The starting design is a 126-residue nanobody (VHH) modeled against a MoaD/ThiS family protein from Nocardioides. All structures and outcomes here come from computational prediction, not measurement, and real binding may differ.

Target sequence: MSPESSPSSQNETQIIVRYWASARAATGVNEDRLSTDGTLSISDVRDRVLALHPDSDNLERVVASCSVLVDDEPLGRRDPSTVLVSPGQSVEFLPPFAGG

Starting nanobody sequence: EVQLLESGGGLVQAGDSLRLSCAASGRTDSIRIVGWFRQAPGKEREFVAAIFWRSGVTYYADSVKGRFTISRDNAKNTVYLQMNSLKPEDTAIYYCAAKGRDSTGAIRSAKSYSYWGQGTQVTVSS

Predicted starting complex, target first:
Amino acid sequence: MSPESSPSSQNETQIIVRYWASARAATGVNEDRLSTDGTLSISDVRDRVLALHPDSDNLERVVASCSVLVDDEPLGRRDPSTVLVSPGQSVEFLPPFAGG
Amino acid sequence: EVQLLESGGGLVQAGDSLRLSCAASGRTDSIRIVGWFRQAPGKEREFVAAIFWRSGVTYYADSVKGRFTISRDNAKNTVYLQMNSLKPEDTAIYYCAAKGRDSTGAIRSAKSYSYWGQGTQVTVSS
């Protein structure tokens, strides 16, 4: 049973990157799709995100402060250069919550 | 503390190719991004291409996408700009620039780059 032919499609060659809150404001989009033949580290994903938004003055600072989820699992204190993501997985950037 | 030296400029005809080099020296471990900018007479310096030093991720201005390729050789601390299908509009002084780990700001903004070479002239005749 696979009636999930909705418009959401997960490309086996893409990593889906989703942005929340100030990260969404800094990119101006809800998500990006990164085409890749192999794995990327989270550090590589950050570089790719910056290259997709070359006019954003604050994106580098915002993503550096974000919590990161890979397939809904928090990165935690792991070194972003050592955590790998494969095509078909998702990465989410969640800025820290601040009382307003 | 980072020195950048461009080379490879010259006079070529429209349609020709040319390869620029940017040799980095000094505290090259501080480099995050290397970019190429160009400035034609009477115009503002404009962004051409950038490469992330560690990851190799690239970004190109629309006017050169598909014709220019930026690459790096980290063993030689050198970034290259391969310029194919050159047009007279590409005539400019080409500058190499670097952003360090302490700098922020947009990749396309010259203000975000802390280190600059002296430039190399590229002239494309019809």
């Amino acid at each position: 049973m696979s009636p999930e032919s909705s418009p959401s499609s997960q490309n086996e060659t893409q990593i889906i990157v989703r942005y929340w809150a100030s990260a969404r404001a800094a990119t101006g989009v809800n998500e990006d799709r990164l085409s890749t033949d192999g794995t990327l580290s989270i550090s590589d994903v950050r570089d790719r995100v910056l290259a997709l938004h070359p006019d954003s003055d604050n994106l580098e600072r915002v993503v550096a402060s974000c919590s990161v989820l890979v397939d809904d699992e928090p990165l935690g204190r792991r070194d972003p250069s050592t955590v790998l993501v494969s095509p078909g997985q998702s990465v989410e950037f969640l800025p820290p919550f601040a009382g307003g | 503390e980072v020195q950048l030296l461009e080379s490879g400029g010259g006079l070529v005809q429209a349609g020709d190719s040319l390869r620029l080099s940017c040799a980095a020296s000094g505290r090259t471990d501080s480099i995050r991004i290397v970019g190429w900018f160009r400035q034609a007479p009477g115009k503002e310096r404009e962004f051409v291409a950038a490469i992330f030093w560690r990851s190799g991720v690239t970004y190109y201005a629309d006017s050169v996408k598909g014709r220019f390729t930026i690459s790096r050789d980290n063993a030689k601390n050198t970034v290259y700009l391969q310029m194919n299908s050159l047009k007279p509009e590409d005539t400019a002084i080409y500058y190499c620039a670097a952003k360090g780990r302490d700098s922020t700001g947009a990749i396309r903004s010259a203000k975000s780059y802390s280190y600059w070479g002296q430039g190399t002239q590229v002239t494309v005749s019809s």

Residues are numbered sequentially along each chain, not by an antibody scheme. The nanobody sits on a largely acidic site, comprising helical residues Asp44, Asp47, Arg48, Leu50, Ala51 and Glu60 and a loop from Pro54 to Asp57.

In the binder's CDR1, Arg32 forms salt bridges with target Asp47 and Glu60. In CDR2, Phe52 rests on target Asp47 and Leu50, Arg54 pairs with Asp44 and Asp47, Ser55 hydrogen-bonds to Asp47, Val57 lies against Asp47 and Arg48, and Tyr59 meets Pro54. In CDR3, Lys99 pairs with target Glu60, while Ala106, Ile107 and Arg108 run along the target loop, making backbone hydrogen bonds and, through Arg108, a salt bridge with Asp55.

Every substitution is in the binder. Each round is built on and compared with the reference, the best design up to that point.

## Round 1: position 52

When phenylalanine 52 to leucine is modeled, the complex is strongly destabilized. The Phe52 ring lies against target Asp47 and Leu50, whereas the leucine variant has no reliable placement on the target. Leucine is also hydrophobic but smaller and branched, which suggests that this part of the helix needs the ring's broad, flat surface.

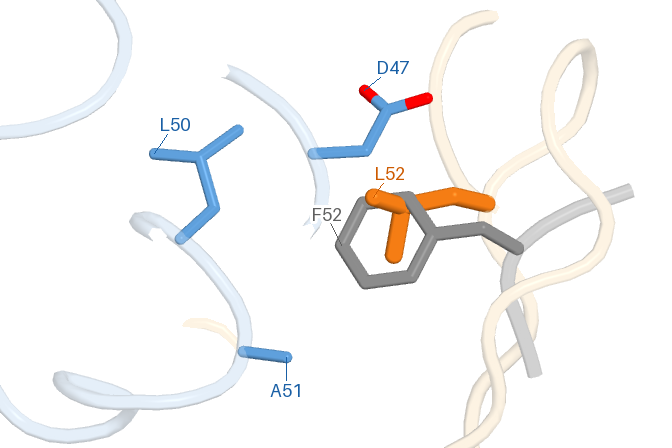
Phenylalanine 52 to leucine beside target Asp47, Leu50 and Ala51, with the old side chain in gray, the new one in orange and target residues in blue. These views use one predicted model apiece and draw its polar contacts as dashes; the description keeps to bonds found in a majority of the models.

## Round 2: positions 32 and 52

The predicted verdict on arginine 32 to lysine with phenylalanine 52 to lysine is greatly reduced binding. No dependable pose emerges. Lys32 keeps the charge but lacks the guanidinium group that bridged target Asp47 and Glu60, and Lys52 puts a flexible, charged chain where a ring met Leu50. Either could be responsible.

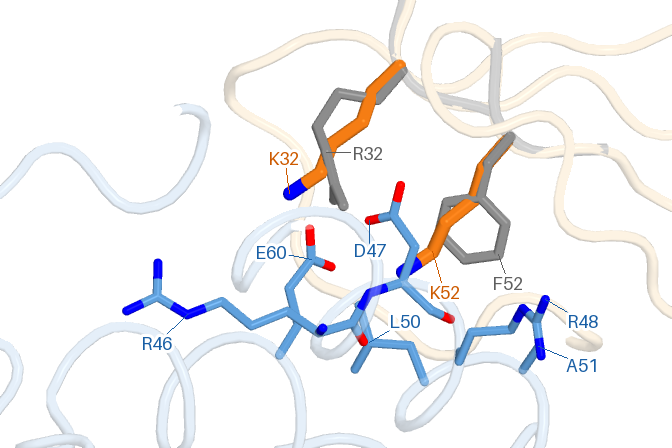
Arginine 32 to lysine and phenylalanine 52 to lysine, laid onto the reference pose near target Asp47, Leu50 and Glu60.

## Round 3: position 105

For glycine 105 to leucine, the predicted outcome is a large loss of affinity. Gly105 only grazes target Ser56, Asp57 and Glu60, yet the variant cannot be placed with confidence. Glycine permits close approach and unusual backbone angles, and a bulky side chain may deny CDR3 both.

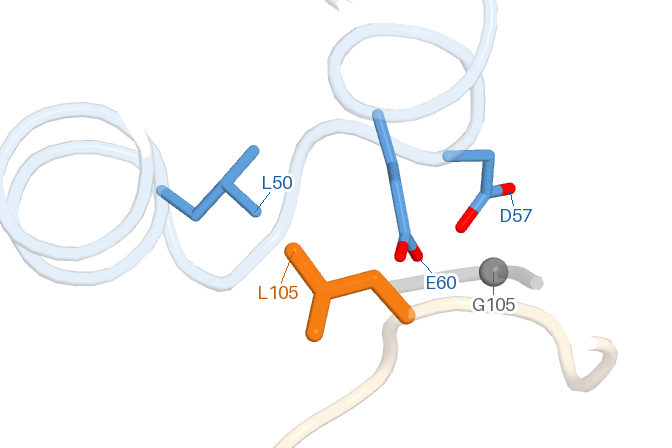
Glycine 105 to leucine near target Leu50, Asp57 and Glu60.

## Round 4: positions 55 and 106

Once serine 55 to lysine and alanine 106 to tryptophan are introduced, the modeled interaction weakens sharply. In the reference, Ser55 hydrogen-bonds to target Asp47, and Ala106 sits against Asp55 with its backbone bonded to Asp57. The variant's pose is uncertain. Both small residues become much larger, so crowding is plausible at either site.

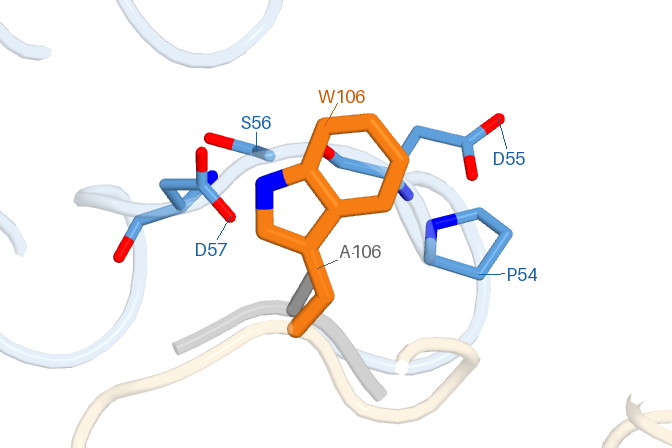
Alanine 106 to tryptophan, laid onto the reference pose beside the target loop from Pro54 to Asp57.

## Round 5: position 106

If the binder acquires alanine 106 to glutamine alone, the complex is expected to be far less stable. No well-defined pose replaces the close fit of Ala106 against target Asp55. Since a flexible polar chain fares poorly here, as did the variant carrying tryptophan, size may matter more than polarity.

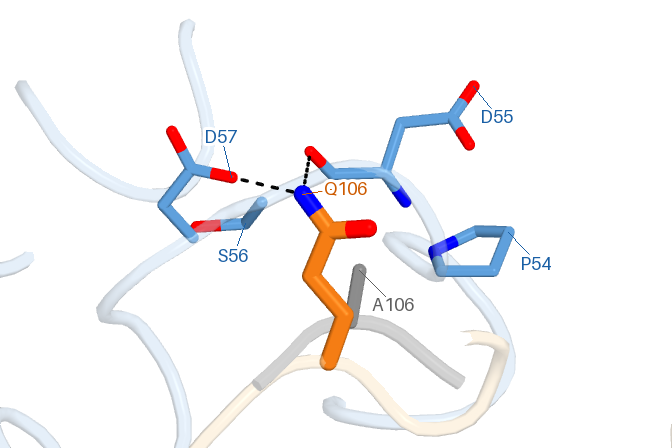
Alanine 106 to glutamine beside target Pro54, Asp55, Ser56 and Asp57.

## Round 6: position 107

With isoleucine 107 to leucine, predicted binding improves relative to the reference. Ile107 touches target Leu50 and Pro54. Leu107 gives up Leu50 but retains both the packing and the backbone hydrogen bond with Pro54. Elsewhere, binder Arg32 loses its salt bridge with target Asp47.

These losses do not explain the gain. Moving the side-chain branch away from the backbone may let CDR3 settle more comfortably against the target loop, where binder Gly105 now makes a backbone hydrogen bond with Asp57. This variant becomes the reference.

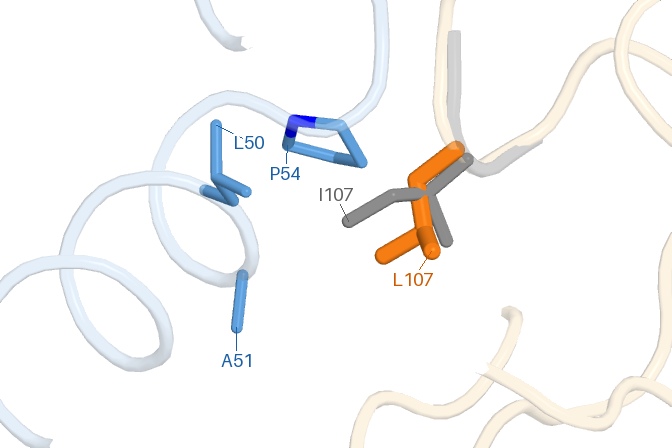
Isoleucine 107 to leucine near target Leu50, Ala51 and Pro54.

## Round 7: positions 52 and 106

When phenylalanine 52 to leucine and alanine 106 to isoleucine are modeled together, the complex is heavily destabilized. The reference contacts, Phe52 with target Asp47 and Leu50 and Ala106 with Asp55, give way to an unresolved pose. Leu52 was already unfavorable alone in the starting design, so this round says little about Ile106 itself.

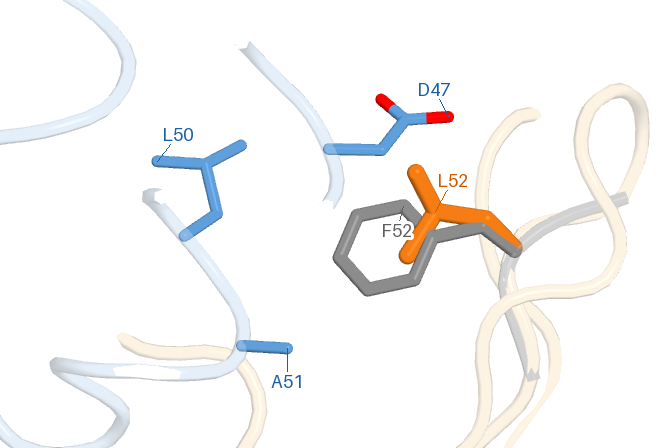
Phenylalanine 52 to leucine, laid onto the reference pose near target Asp47, Leu50 and Ala51.

## Round 8: position 57

The computed verdict on valine 57 to serine is much weaker binding. Val57 fits against target Asp47 and Arg48, while Ser57 merely brushes these residues and Asp44. Charged side chains also offer hydrocarbon stems for packing, and serine is probably too small and polar to cover them.

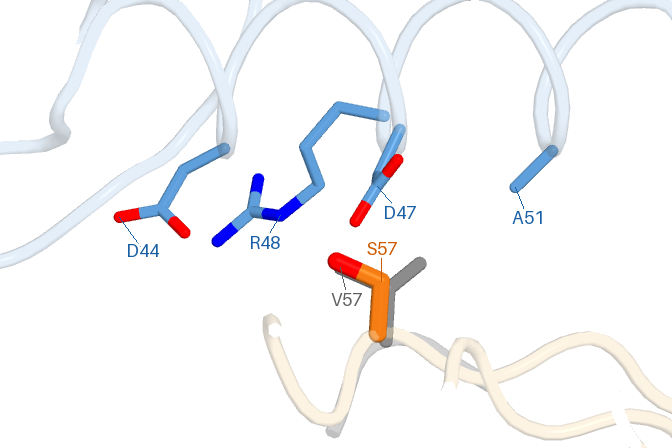
Valine 57 to serine near target Asp44, Asp47, Arg48 and Ala51.

## Round 9: positions 105 and 107

For glycine 105 to alanine with leucine 107 to isoleucine, the predicted outcome is a steep drop in affinity. Ala105 loses the backbone hydrogen bond to target Asp57. Ile107 regains target Leu50 but loses Pro54, and binder Arg108 also loses its backbone bond to Pro54. The salt bridge from binder Arg32 to target Asp47 returns without rescuing the design.

CDR3 thus appears to loosen from the target loop. Isoleucine was already the less favored residue at 107, but it bonded to Pro54 in the starting design, so the added methyl at 105 probably contributes.

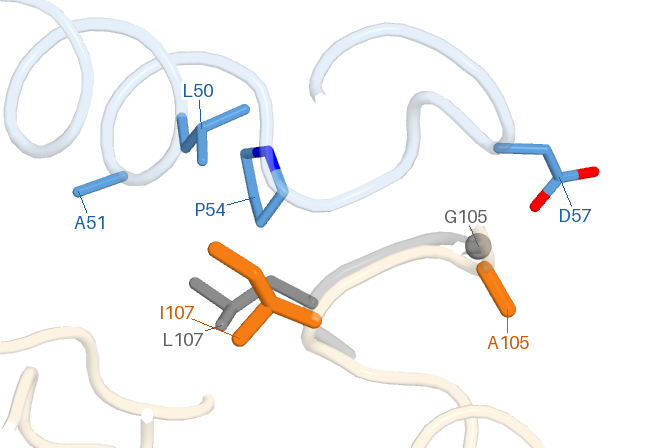
Glycine 105 to alanine and leucine 107 to isoleucine near target Leu50, Pro54 and Asp57.

## Round 10: position 59

Once tyrosine 59 to glutamate is introduced, the predicted interaction persists at about the same strength. Glu59 lies against target Pro54 as Tyr59 did, although binder Gly105 loses its backbone bond to Asp57. The contact with proline apparently needs no aromatic ring. The substitution is not carried forward.

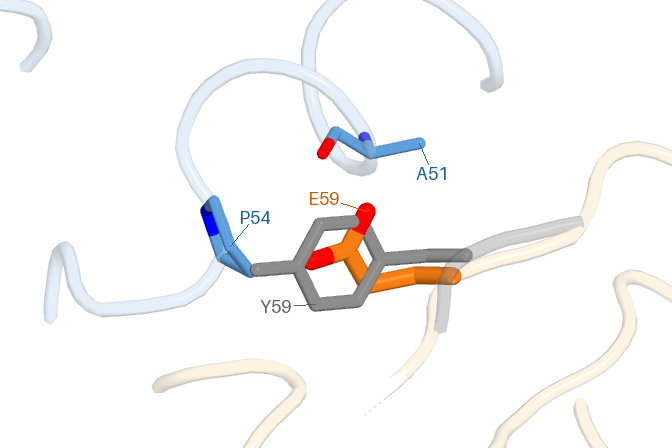
Tyrosine 59 to glutamate beside target Ala51 and Pro54.

## Round 11: position 57

If the binder acquires valine 57 to lysine, the complex is expected to be much less stable. The fit of Val57 on target Asp47 and Arg48 is replaced by no trustworthy pose. Lysine could in principle pair with the aspartate, but would also approach the positive Arg48. Together with the serine result, this suggests a preference for a compact nonpolar residue.

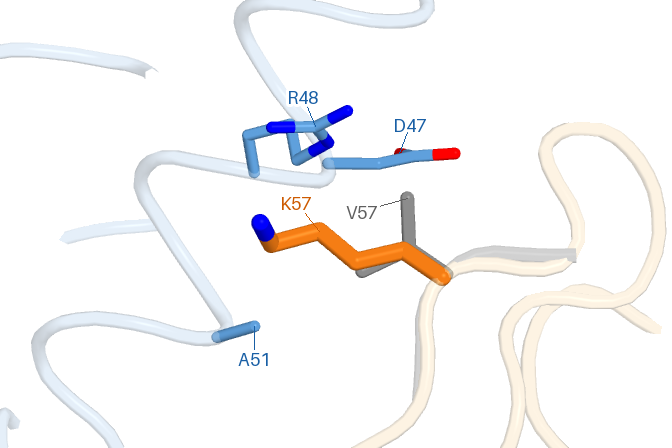
Valine 57 to lysine, laid onto the reference pose near target Asp47, Arg48 and Ala51.

## Round 12: position 107

With leucine 107 to serine, predicted binding deteriorates greatly relative to the reference, and the binder's placement becomes uncertain. Serine has the same backbone atoms for hydrogen bonding to target Pro54, but little surface to cover its ring. The backbone pairing may therefore depend on hydrophobic support from the side chain.

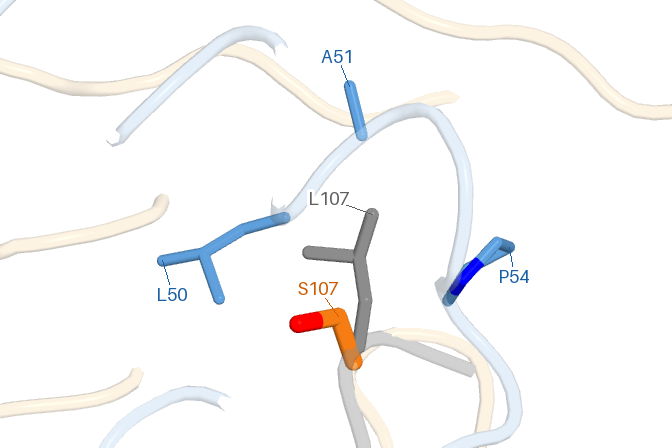
Leucine 107 to serine near target Leu50, Ala51 and Pro54.

## Round 13: positions 54 and 105

When arginine 54 to lysine and glycine 105 to serine are modeled, the complex is severely destabilized. In the current reference, binder Arg54 no longer makes its starting salt bridges and only skims target Ser81, and Lys54 finds no consistent partner. Ser105 exchanges the backbone bond to target Asp57 for faint contact with Ser56 and Asp57. Binder Arg32 again recovers its salt bridge with target Asp47.

Position 105 is the likelier cause, since every variant with a side chain there has fared poorly, but the two substitutions are not separated.

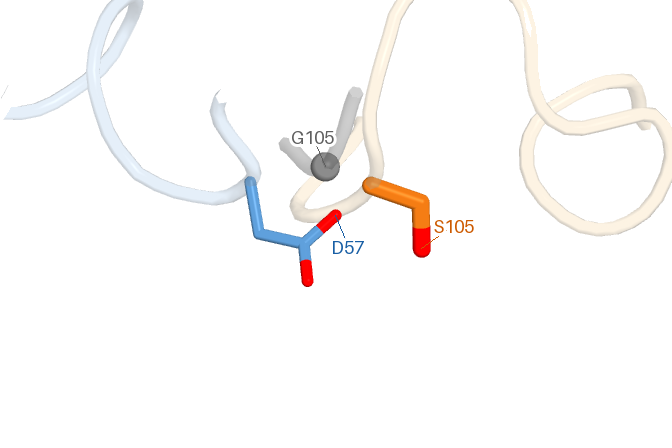
Glycine 105 to serine beside target Asp57.

## Round 14: position 52

The predicted verdict on phenylalanine 52 to tyrosine is drastically reduced binding. Adding a single hydroxyl to the ring that covers target Asp47 and Leu50 leaves no convincing pose. The hydroxyl may lack room or a hydrogen-bonding partner. With leucine also disfavored, the site seems to select for both shape and nonpolar character.

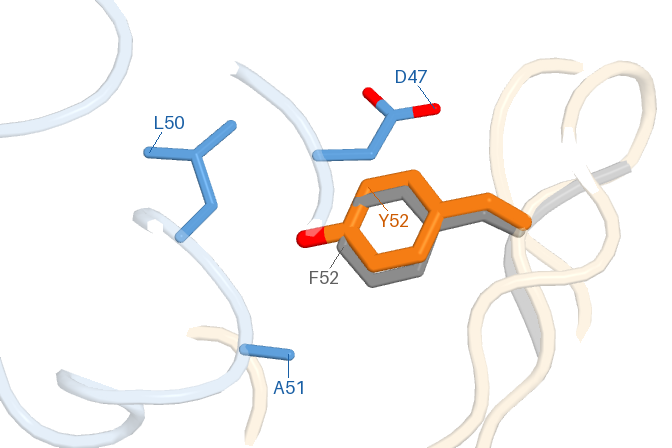
Phenylalanine 52 to tyrosine beside target Asp47, Leu50 and Ala51.

## Round 15: positions 32 and 59

For arginine 32 to tyrosine with tyrosine 59 to valine, the predicted outcome is a gain of affinity. Arg32 has only marginal contact with target Glu60 in the reference, whereas Tyr32 hydrogen-bonds to Asp47 and lies against Asp47, Leu50 and Glu60. Val59 keeps the contact with target Pro54 and adds Ala51. Binder Phe52 also reaches target Ala51, while Val57 loses Asp47.

Tyrosine plausibly suits this mixed surface because its ring covers hydrocarbon while its hydroxyl engages a carboxylate, and the compact valine may allow a closer fit to the helix. Neither substitution is tested alone, so the gain belongs to the pair. Both enter the reference.

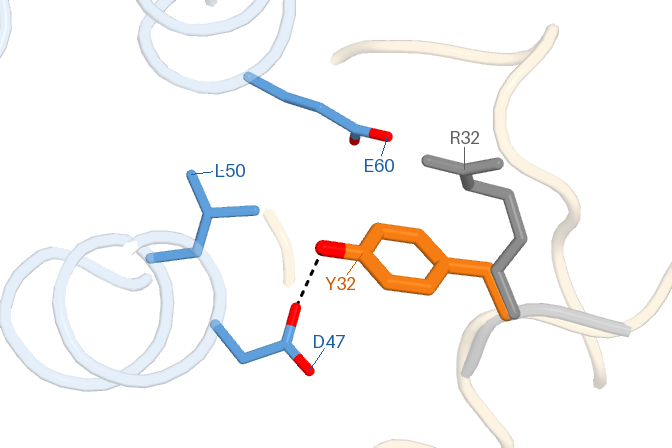
Arginine 32 to tyrosine near target Asp47, Leu50 and Glu60.

## Round 16: positions 32 and 52

Once tyrosine 32 to glutamate and phenylalanine 52 to tyrosine are introduced, the modeled interaction weakens greatly and no pose is well supported. Glu32 removes a ring and brings negative charge toward target Asp47 and Glu60, where repulsion is likely. Tyr52 alters the ring covering target Asp47, Leu50 and Ala51. It was unfavorable alone earlier and could account for the result.

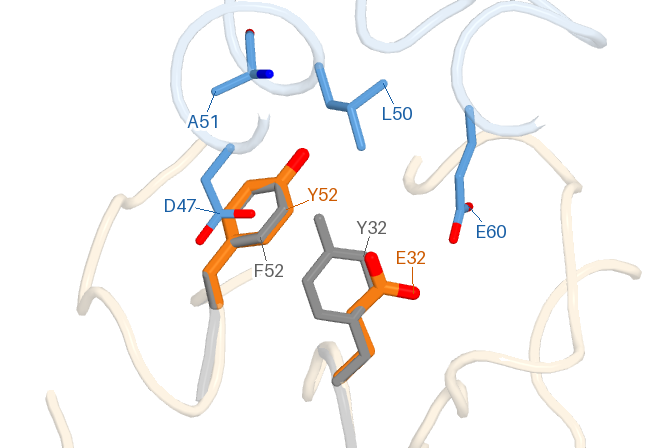
Tyrosine 32 to glutamate and phenylalanine 52 to tyrosine, laid onto the reference pose near target Asp47, Leu50, Ala51 and Glu60.

## Round 17: position 55

If the binder acquires serine 55 to lysine alone, the complex is expected to be less stable. Ser55 sits against target Asp47 and hydrogen-bonds to it, while Lys55 loses that contact and only grazes Asp44. Despite its complementary charge, lysine seems too long to replace this short-range bond.

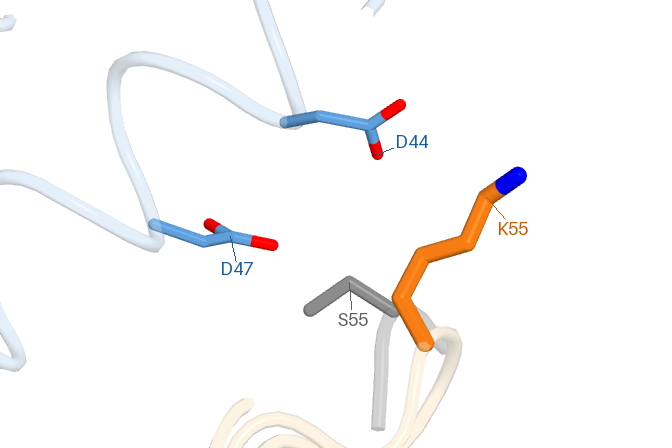
Serine 55 to lysine near target Asp44 and Asp47.

## Final design and interface preferences

The best design is the round 15 variant, which carries isoleucine 107 to leucine, arginine 32 to tyrosine and tyrosine 59 to valine. It is predicted to bind far better than the starting design, with a confidently modeled interface.

Final nanobody sequence: EVQLLESGGGLVQAGDSLRLSCAASGRTDSIYIVGWFRQAPGKEREFVAAIFWRSGVTVYADSVKGRFTISRDNAKNTVYLQMNSLKPEDTAIYYCAAKGRDSTGALRSAKSYSYWGQGTQVTVSS

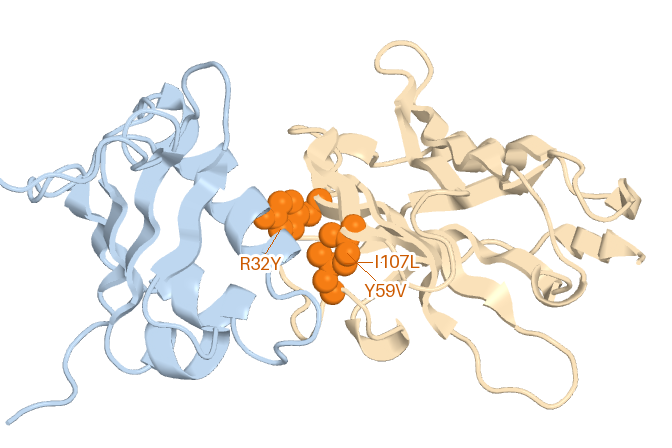
The final complex, with the target in pale blue, the binder in pale orange and side chains that differ from the start as orange spheres.

Against the target helix from Asp47 to Ala51, the predictions favor close packing with short hydrogen bonds. The binder supplies an unmodified phenyl ring at 52, a small hydroxyl at Ser55 and a compact nonpolar Val57 against target Arg48. Tyr32, which combines packing with a bond to target Asp47, is favored together with Val59. Position 59 appears the most tolerant, with tyrosine, glutamate and valine all contacting target Pro54.

Along the target loop from Pro54 to Asp57, the predictions favor a CDR3 that comes close enough to pair backbones: glycine at 105, a small alanine at 106 and hydrophobic leucine at 107. Binder Lys99 and Arg108 retain salt bridges with target Glu60 and Asp55, although neither is varied.

The predictions disfavor added bulk at 105 or 106, replacement of Phe52 even by similar residues, and serine at 57 or 107. They also disfavor lysine at 55 or 57: on this acidic surface, added positive charge does not appear to compensate for a lost fit.